# Side-chain changes in a minibinder against a MarR family regulator

The starting design was a 65-residue minibinder with three helices, the first rich in hydrophobic side chains. Its target was a MarR family transcriptional regulator from Pseudomonadota, and how it sat on that protein could not be modelled with confidence. Every structure and binding outcome described here was computed, and none was measured experimentally.

Target sequence: MLARLAQTLEPVRFNALKRGIKGITQKMLTQTLRKLERDGLISCKVFNTVPVTVEYALTPLGDTLTETVATLAHWAEKNIDAVLTAQAAWDARQQAASDAEV

Starting binder sequence: PDILFTIVLFLVFRIMVYPERGESPESIRALVNVAKLFLDYVGDDSEEVKEIWSFLDYYEEELNQ

A model of the two together, with the target as the first chain:
């Protein structure tokens, strides 16, 4: 039986993440990874390569959350348009009603 | 107090690292949409939240290409 059923993520180098992500600063990337590490969802491994390599991987706890997130993504594929439509309708009613708040 | 924000960060992390999984653009778009919904519930204007919004908006535009 297979670790592949648990959807394990291969270790990911910090610099590879930074190069592949636009619209995020290095500070933001570092903070995000540290918060996930603090929550026990990912782990950080330092390798004694030249230069030093830092890699992040899912913990067993993070693997369990991956399953939950996948279920949520499937729900969103089916339902997000309905949610966005409901939000737009609500916002339109609030805009029409916003004239006399003072 | 921050479980919702933790979920948002995990969604962001998954969006960043899973292109190699062969996920369809529609699955990734679904993750972006969920992350935006939850981020809206976080409800704060911190610089961190604003940067996550910028990332999600940028990635969403890439997917629509």
């Amino acid at each position: 039986m297979l670790a592949r059923l648990a959807q394990t993520l291969e270790p990911v180098r910090f610099n590879a993440l930074k190069r592949g992500i636009k619209g995020i600063t290095q500070k933001m990337l570092t903070q995000t990874l540290r918060k996930l590490e603090r929550d026990g969802l990912i782990s950080c491994k330092v390798f004694n390569t030249v230069p030093v390599t830092v890699e992040y991987a899912l913990t067993p706890l993070g693997d369990t959350l991956t399953e939950t997130v996948a279920t949520l993504a499937h729900w969103a594929e089916k339902n997000i348009d309905a949610v966005l439509t409901a939000q737009a309708a609500w916002d339109a009613r609030q805009q029409a009603a916003s004239d006399a708040e003072v | 107090p921050d479980i919702l924000f933790t979920i948002v960060l995990f969604l962001v992390f998954r969006i960043m690292v899973y292109p190699e999984r062969g996920e369809s653009p529609e699955s990734i778009r679904a993750l972006v949409n969920v992350a935006k919904l939850f981020l809206d519930y976080v409800g704060d204007d911190s610089e961190e939240v604003k940067e996550i919004w910028s990332f999600l908006d940028y990635y969403e535009e890439e997917l629509n290409q």

Each step made one or two changes to the baseline, meaning the best design up to that point, and was compared with it. All changes were made in the binder.

## Along the binder's first helix

With Y18->F applied in step 1, predicted binding stayed about the same. The change removed a hydroxyl from helix 1 while keeping the aromatic ring. Neither version could be placed reliably on the target, so contacts offered no explanation, and Y18 stayed.

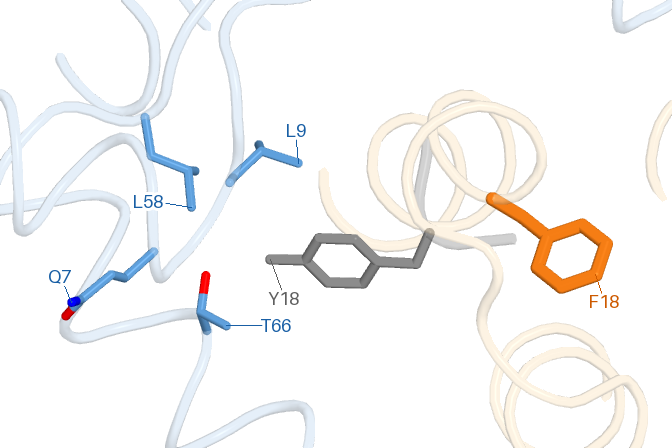
The binder's Y18->F change, with the old side chain in gray, the new one in orange, and target residues Q7, L9, L58 and T66 in blue. Dashes in these pictures mark polar contacts in a single prediction; the description keeps to bonds found in a majority of the models.

The L9->K variant of step 2 was compared with the baseline, and its computed binding was judged equivalent. A hydrophobic side chain on helix 1 had become a flexible, positively charged one, but the binder's position remained uncertain. The leucine was retained.

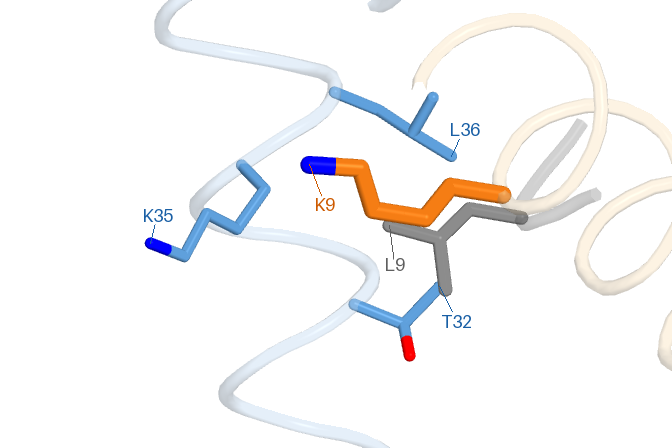
The binder's L9->K change with target residues T32, K35 and L36.

In step 3, the E20->Q form was predicted to perform on a par with the baseline. Glutamine kept roughly the shape of glutamate without its charge. Whereas the baseline had no dependable placement, the binder's Q20 lay at the fringe of target V12, A16 and L17. Such glancing contact apparently added little, and the change was dropped.

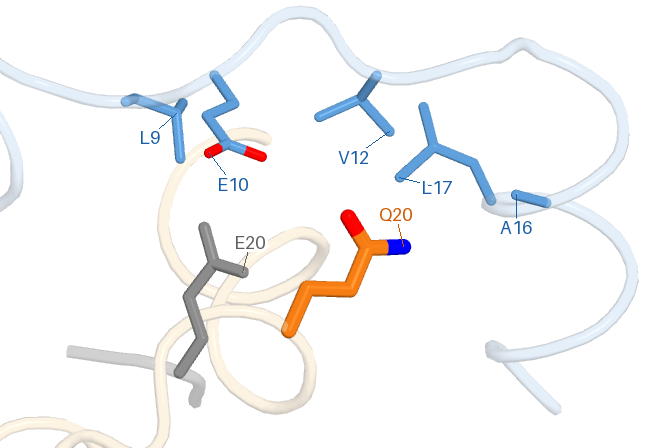
The binder's E20->Q change with target residues including V12, A16 and L17.

With R21->Q applied in step 4, predicted binding improved. The binder now had a defined position, in which Q21, near the end of helix 1, rested against target L9 and E10 and hydrogen-bonded to the backbone of E10. Loops often leave backbone groups free to pair with an amide, and glutamine may have fitted this target loop better than the longer, charged arginine. This design became the baseline.

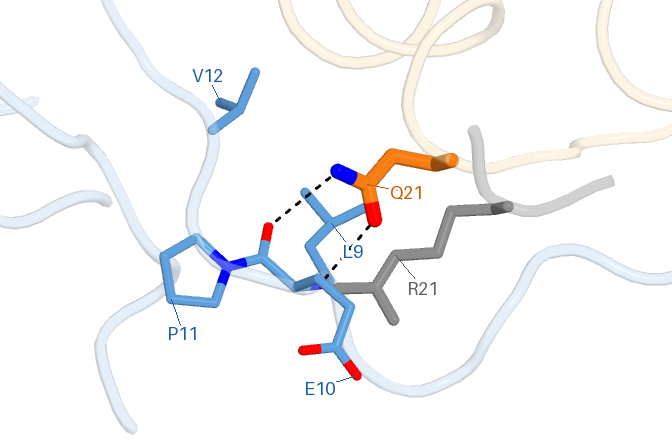
The R21->Q change, with the old binder laid onto the new pose, beside target L9, E10, P11 and V12.

Step 5 combined P1->S and T6->R, and modelled binding was judged better. Neither proline nor serine at the binder's tip kept up any contact with the target. On helix 1, T6 had hydrogen-bonded to target D39, while R6 lay against that aspartate and formed a salt bridge. Elsewhere, binder L9 lost its packing with target L36, and binder R14 and E23 lost hydrogen bonds to the backbone of target A6. The charge pair plausibly outweighed these losses, although neither change was tested alone. Both were carried forward.

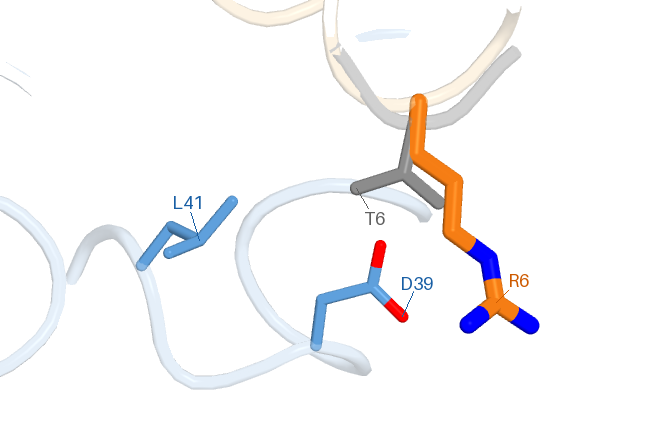
The binder's T6->R change with target residues D39 and L41.

In step 6, the F13->Q form was predicted to perform far worse than the baseline. From the middle of helix 1, F13 had nestled among target L9, L33, L36 and I42, all hydrophobic. With polar glutamine in its place, the binder could no longer be positioned with confidence. The ring probably anchored the interface, and it was kept.

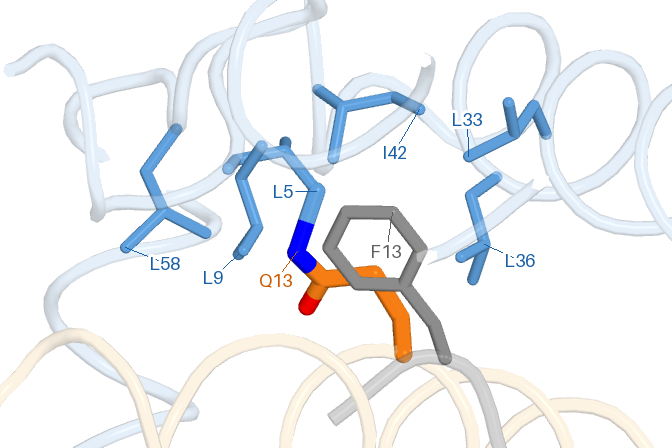
The binder's F13->Q change with target residues including L9, L33, L36 and I42.

## Across the three helices

With Y59->K applied in step 7, computed binding was enhanced. On helix 3, Y59 had hydrogen-bonded to the backbone of target G20, whereas K59 found no lasting partner. Binder M16 also lost its packing against target I21, while binder R14 regained its hydrogen bond to the backbone of target A6. These contacts did not readily explain the improvement. K59 joined the baseline.

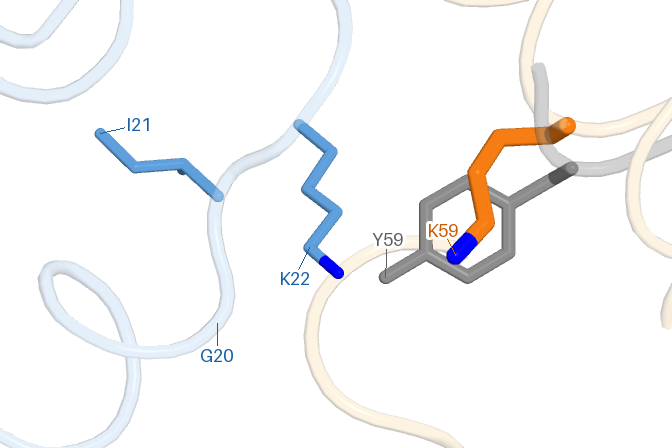
The binder's Y59->K change with target residues G20, I21 and K22.

Step 8 tested R14->L, and its predicted binding was judged better. On helix 1, arginine had touched target L9 and hydrogen-bonded to target T66 and the backbone of A6. Leucine only grazed target T66 and V69, but its neighbours shifted: binder Y18 gained packing against target L9, and binder F10 exchanged target V69 for G62. Burying a charge is costly, so leucine may have suited this largely nonpolar region even at the price of hydrogen bonds. L14 was adopted.

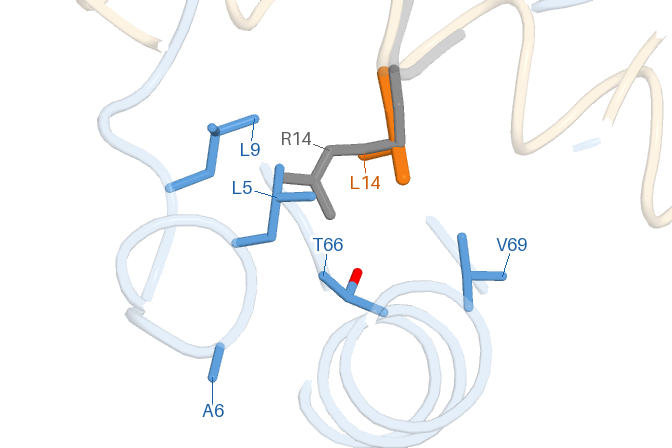
The binder's R14->L change with target residues including A6, L9, T66 and V69.

In step 9, the form carrying L31->F and V34->L was predicted to outperform the baseline. Both changes enlarged hydrophobic side chains on helix 2. Binder L31 had contacted target L5, whereas F31 lay across target V69, A70 and A73. Binder V34 had packed against target L72, and L34 reached V69 and A73 as well. Alanines leave room on a helix surface, which the larger side chains probably filled.

Helix 1 adjusted too. Binder L14 settled against target T66, and binder Y18 gained packing with target A6 and a hydrogen bond to the backbone of Q7. Binder R6 lost packing with target D39, as did binder F13 and Q21 with target L9. Both changes were kept, though their contributions could not be separated.

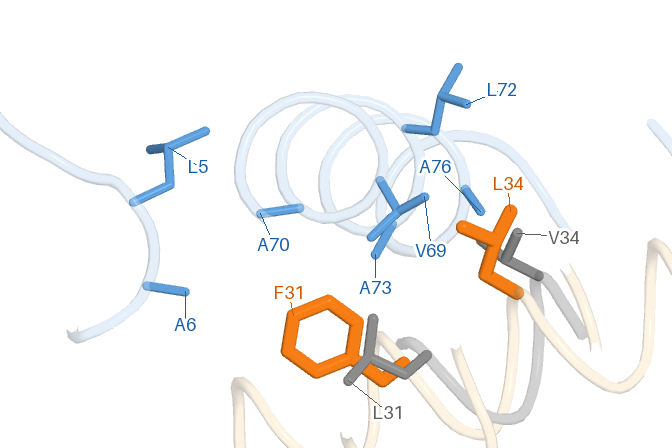
The binder's L31->F and V34->L changes with target residues including L5, V69, A70, L72 and A73.

With L14->T applied in step 10, predicted binding fell sharply. Leucine had rested on target T66, but the shorter threonine made no stable contact. Binder Y18 and E23 both lost hydrogen bonds to the backbone of target Q7, and Y18 lost its packing there. Together with step 8, this suggested that being uncharged was not enough at position 14, and that leucine's nonpolar reach mattered. Threonine's weaker preference for helices may also have contributed. L14 stayed.

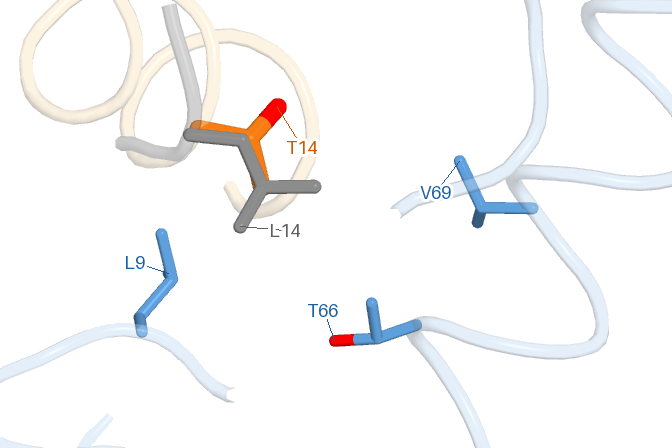
The binder's L14->T change with target residues L9, T66 and V69.

Step 11 paired A30->G with E51->Q, and computed binding was judged better. On helix 2, A30 had packed against target A73 and E77, while G30 merely brushed these and A76. On helix 3, Q51 preserved glutamate's hydrogen bond to target T25, added one to its backbone, and lay against target I24 and M28. Binder F31 also gained target A6, and binder N33 gained target A76 and I80.

An amide can both donate and accept hydrogen bonds, which may have suited the target loop, while removing a methyl group may have let helix 2 settle closer. Either could have been responsible, and both changes entered the baseline.

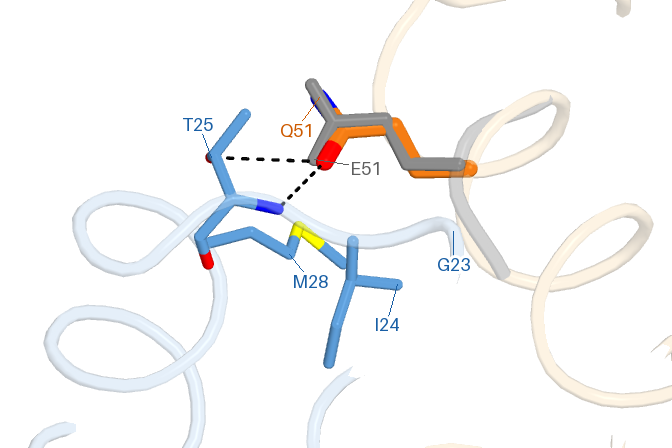
The binder's E51->Q change with target residues G23, I24, T25 and M28.

In step 12, the L34->Y form was predicted to perform far worse than the baseline. Leucine had sat against target L72 and A73, but tyrosine met A76 instead. Farther away, binder Y18 lost packing with target Q7, and binder E23 lost both its packing with target A6 and its hydrogen bond to the Q7 backbone. The bulky, polar-tipped ring probably fitted poorly and displaced the binder. It was not adopted.

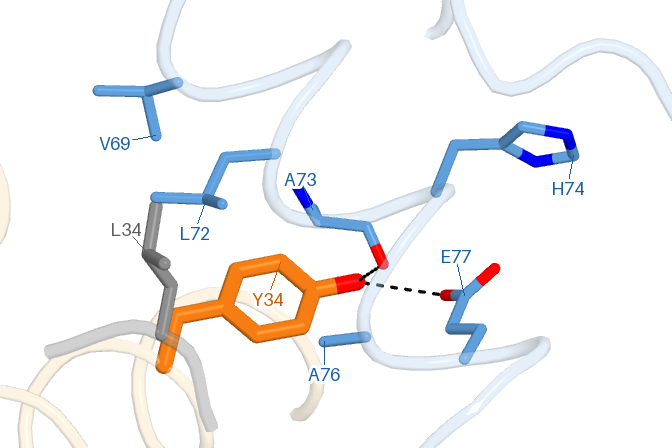
The binder's L34->Y change with target residues including L72, A73 and A76.

## The connecting loop and the edges of the interface

With I7->M and E23->V applied in step 13, modelled binding was reduced. On helix 1, I7 had skimmed target V69, and M7 packed against target L65. In the following loop, E23 had touched target A6 and hydrogen-bonded to both the side chain and backbone of Q7, whereas V23 held no contact.

Binder F13 and Q21 gained target L9, but F13 lost target V12, binder L14 lost target T66, and binder Y18 lost its bond to the target's Q7 backbone. Valine's side chain cannot form hydrogen bonds, which may have loosened this edge, although the methionine could also have contributed. Neither change was kept.

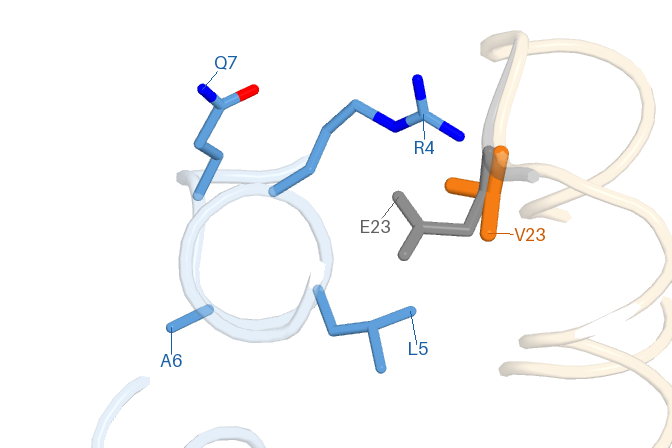
The binder's E23->V change with target residues R4, L5, A6 and Q7.

Step 14 tested R6->N with L37->F, and predicted binding was judged far worse. Binder R6 had formed a salt bridge with target D39 despite the nearby positive charge of target R38. The short, neutral N6 scarcely reached target L36 and D39. On helix 2, L37 had leaned on target I80, while F37 had no steady partner.

Binder L34 gained target V69, but binder N33 lost target A76 and I80, and binder Y58 lost its hydrogen bond to target K22. With both changed sites giving up contacts, the decline could not be assigned to either. The baseline stood.

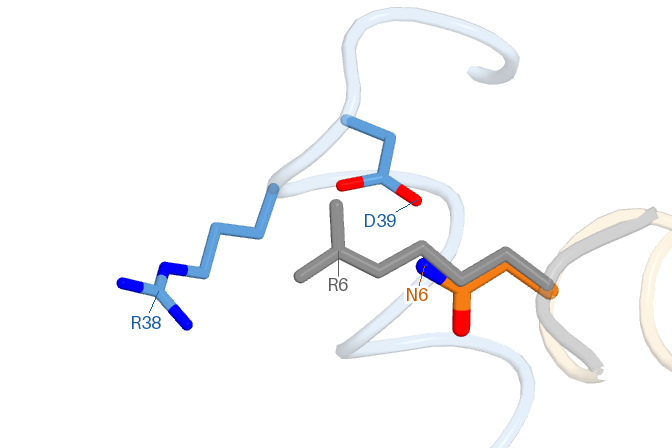
The binder's R6->N change with target residues R38 and D39.

## The second helix and its neighbours

In step 15, the E26->D form was expected to bind about as well as the baseline. At the start of helix 2, E26 had made only marginal contact with target E77, and D26 put its negative charge near that same glutamate. Binder Y58 lost its hydrogen bond to target K22. Exchanging one acid for another at this peripheral site seemed to matter little, and E26 remained.

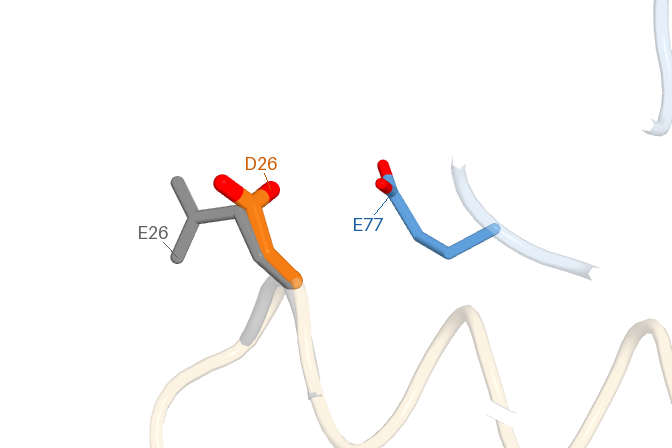
The binder's E26->D change with target residue E77.

With Q21->T and R29->N applied in step 16, predicted binding weakened. Binder Q21 had packed against target E10 and bonded to its backbone, but T21 only brushed target L9. On helix 2, R29 had lain along target E77, which N29 hardly reached. Binder F13 traded target V12 for L58, and binder Y18 lost target A6 and its bond to the Q7 backbone. Both replacements may have been too short, though their separate costs were unknown. Both were discarded.

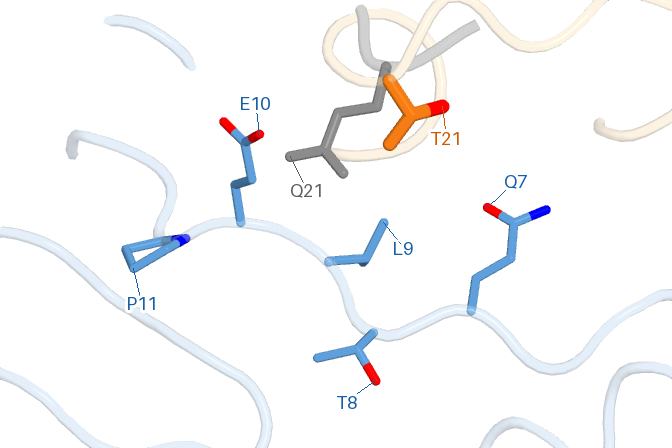
The binder's Q21->T change with target residues Q7 through P11.

Step 17 combined R29->P and E48->N, and computed binding was judged worse. P29 kept only a trace of arginine's contact with target E77. On helix 3, N48 retained glutamate's packing against target M28 but lost the salt bridge with K35. Binder F13 again exchanged target V12 for L58, binder E20 gained target V12, and binder Y18 lost its packing and backbone bond with target Q7. The missing charge pair, strain from proline in a helix, or both could have been responsible. The baseline was unchanged.

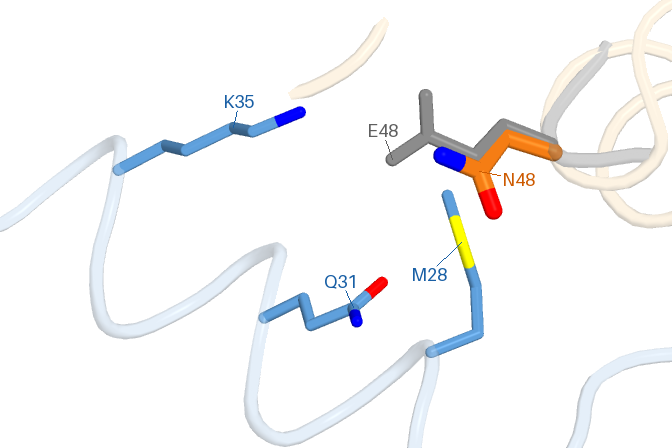
The binder's E48->N change with target residues M28, Q31 and K35.

In step 18, the form carrying Q21->R and N33->L was predicted to perform worse than the baseline. Arginine gave up glutamine's hold on target E10 and only skirted target R4, Q7 and T8. On helix 2, L33 kept asparagine's packing with target A76 and I80, but replaced the hydrogen bond to E77 with simple packing.

Binder Y58 gained target G23, binder F13 traded target V12 for L58, and binder Y18 lost target A6 and its bond to the Q7 backbone. The result agreed with the preference for glutamine in step 4, although the change at position 33 may have added to the cost. Neither was retained.

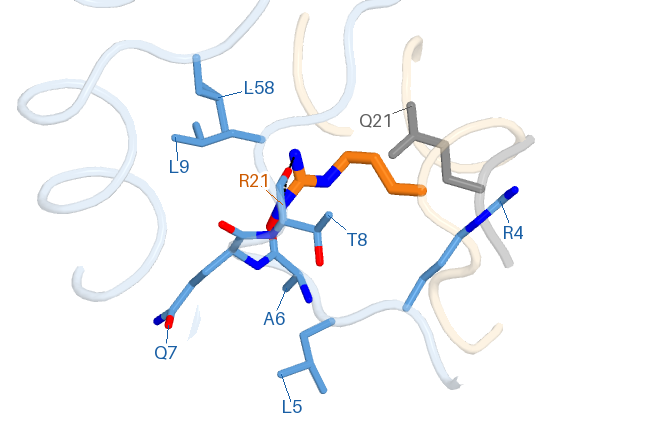
The binder's Q21->R change with target residues including R4, Q7, T8 and L9.

With L34->A applied in step 19, predicted binding was reduced. Alanine kept leucine's contact with target L72 but lost A73. Binder F38 gained packing with target L72, and binder Y58 lost its hydrogen bond to target K22. Read alongside step 12, this suggested a site sized for leucine, where too little bulk cost less than too much. L34 stayed.

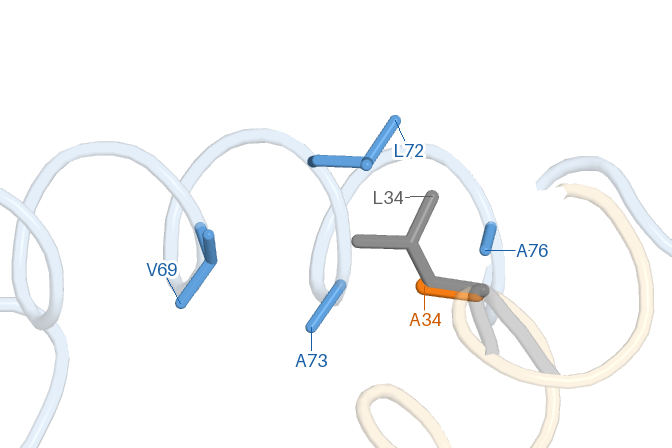
The binder's L34->A change with target residues V69, L72, A73 and A76.

## The whole interface

The best design overall came from step 11 and carried P1->S, T6->R, R14->L, R21->Q, A30->G, L31->F, V34->L, E51->Q and Y59->K. Its predicted binding was far better than that of the starting design, and its interface was modelled with confidence.

Final binder sequence: SDILFRIVLFLVFLIMVYPEQGESPESIRGFVNLAKLFLDYVGDDSEEVKQIWSFLDYKEEELNQ

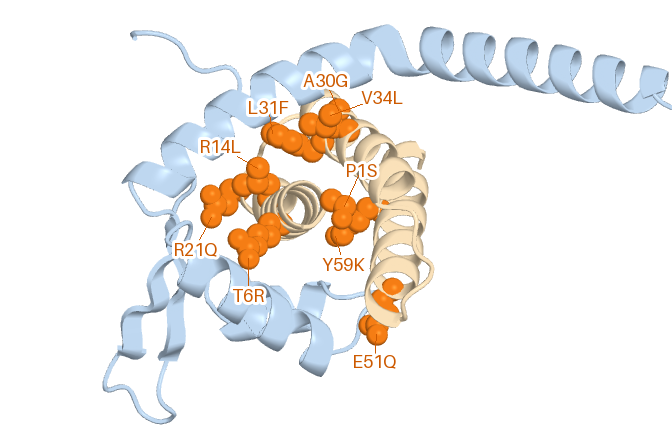
The whole final complex, with the target in pale blue, the binder in pale orange, and side chains that differ from the start as orange spheres.

The predictions favored a hydrophobic centre on the binder's first helix. Aromatic F13 sat among target V12, L33, L36, I42 and Y56, while binder F10 covered a neighbouring patch that included target L41, L58 and L65. Binder position 14, against target T66, did better with leucine than with arginine or threonine. On helix 2, the favored pair was phenylalanine at 31 and leucine at 34, together covering target V69, A70, L72 and A73.

Around that centre, the favored designs had polar side chains long enough to reach specific partners. Binder Y18 and E23 bonded to the backbone of target Q7, binder Q21 to that of target E10, and binder Q51 to that of target T25. Salt bridges joined binder R6 to target D39 and binder E48 to target K35. Among these, only Q21 showed its predicted benefit as a single change, so the other preferences were less certain.

The predictions argued most strongly against polar glutamine at binder position 13, short threonine at 14 and bulky tyrosine at 34, and also against shrinking position 34 to alanine. More tentatively, they discouraged shortening the polar side chains at the rim. Overall, they favored nonpolar side chains sized to the target's hydrophobic surface, bordered by hydrogen bonds to its loops and by complementary charges.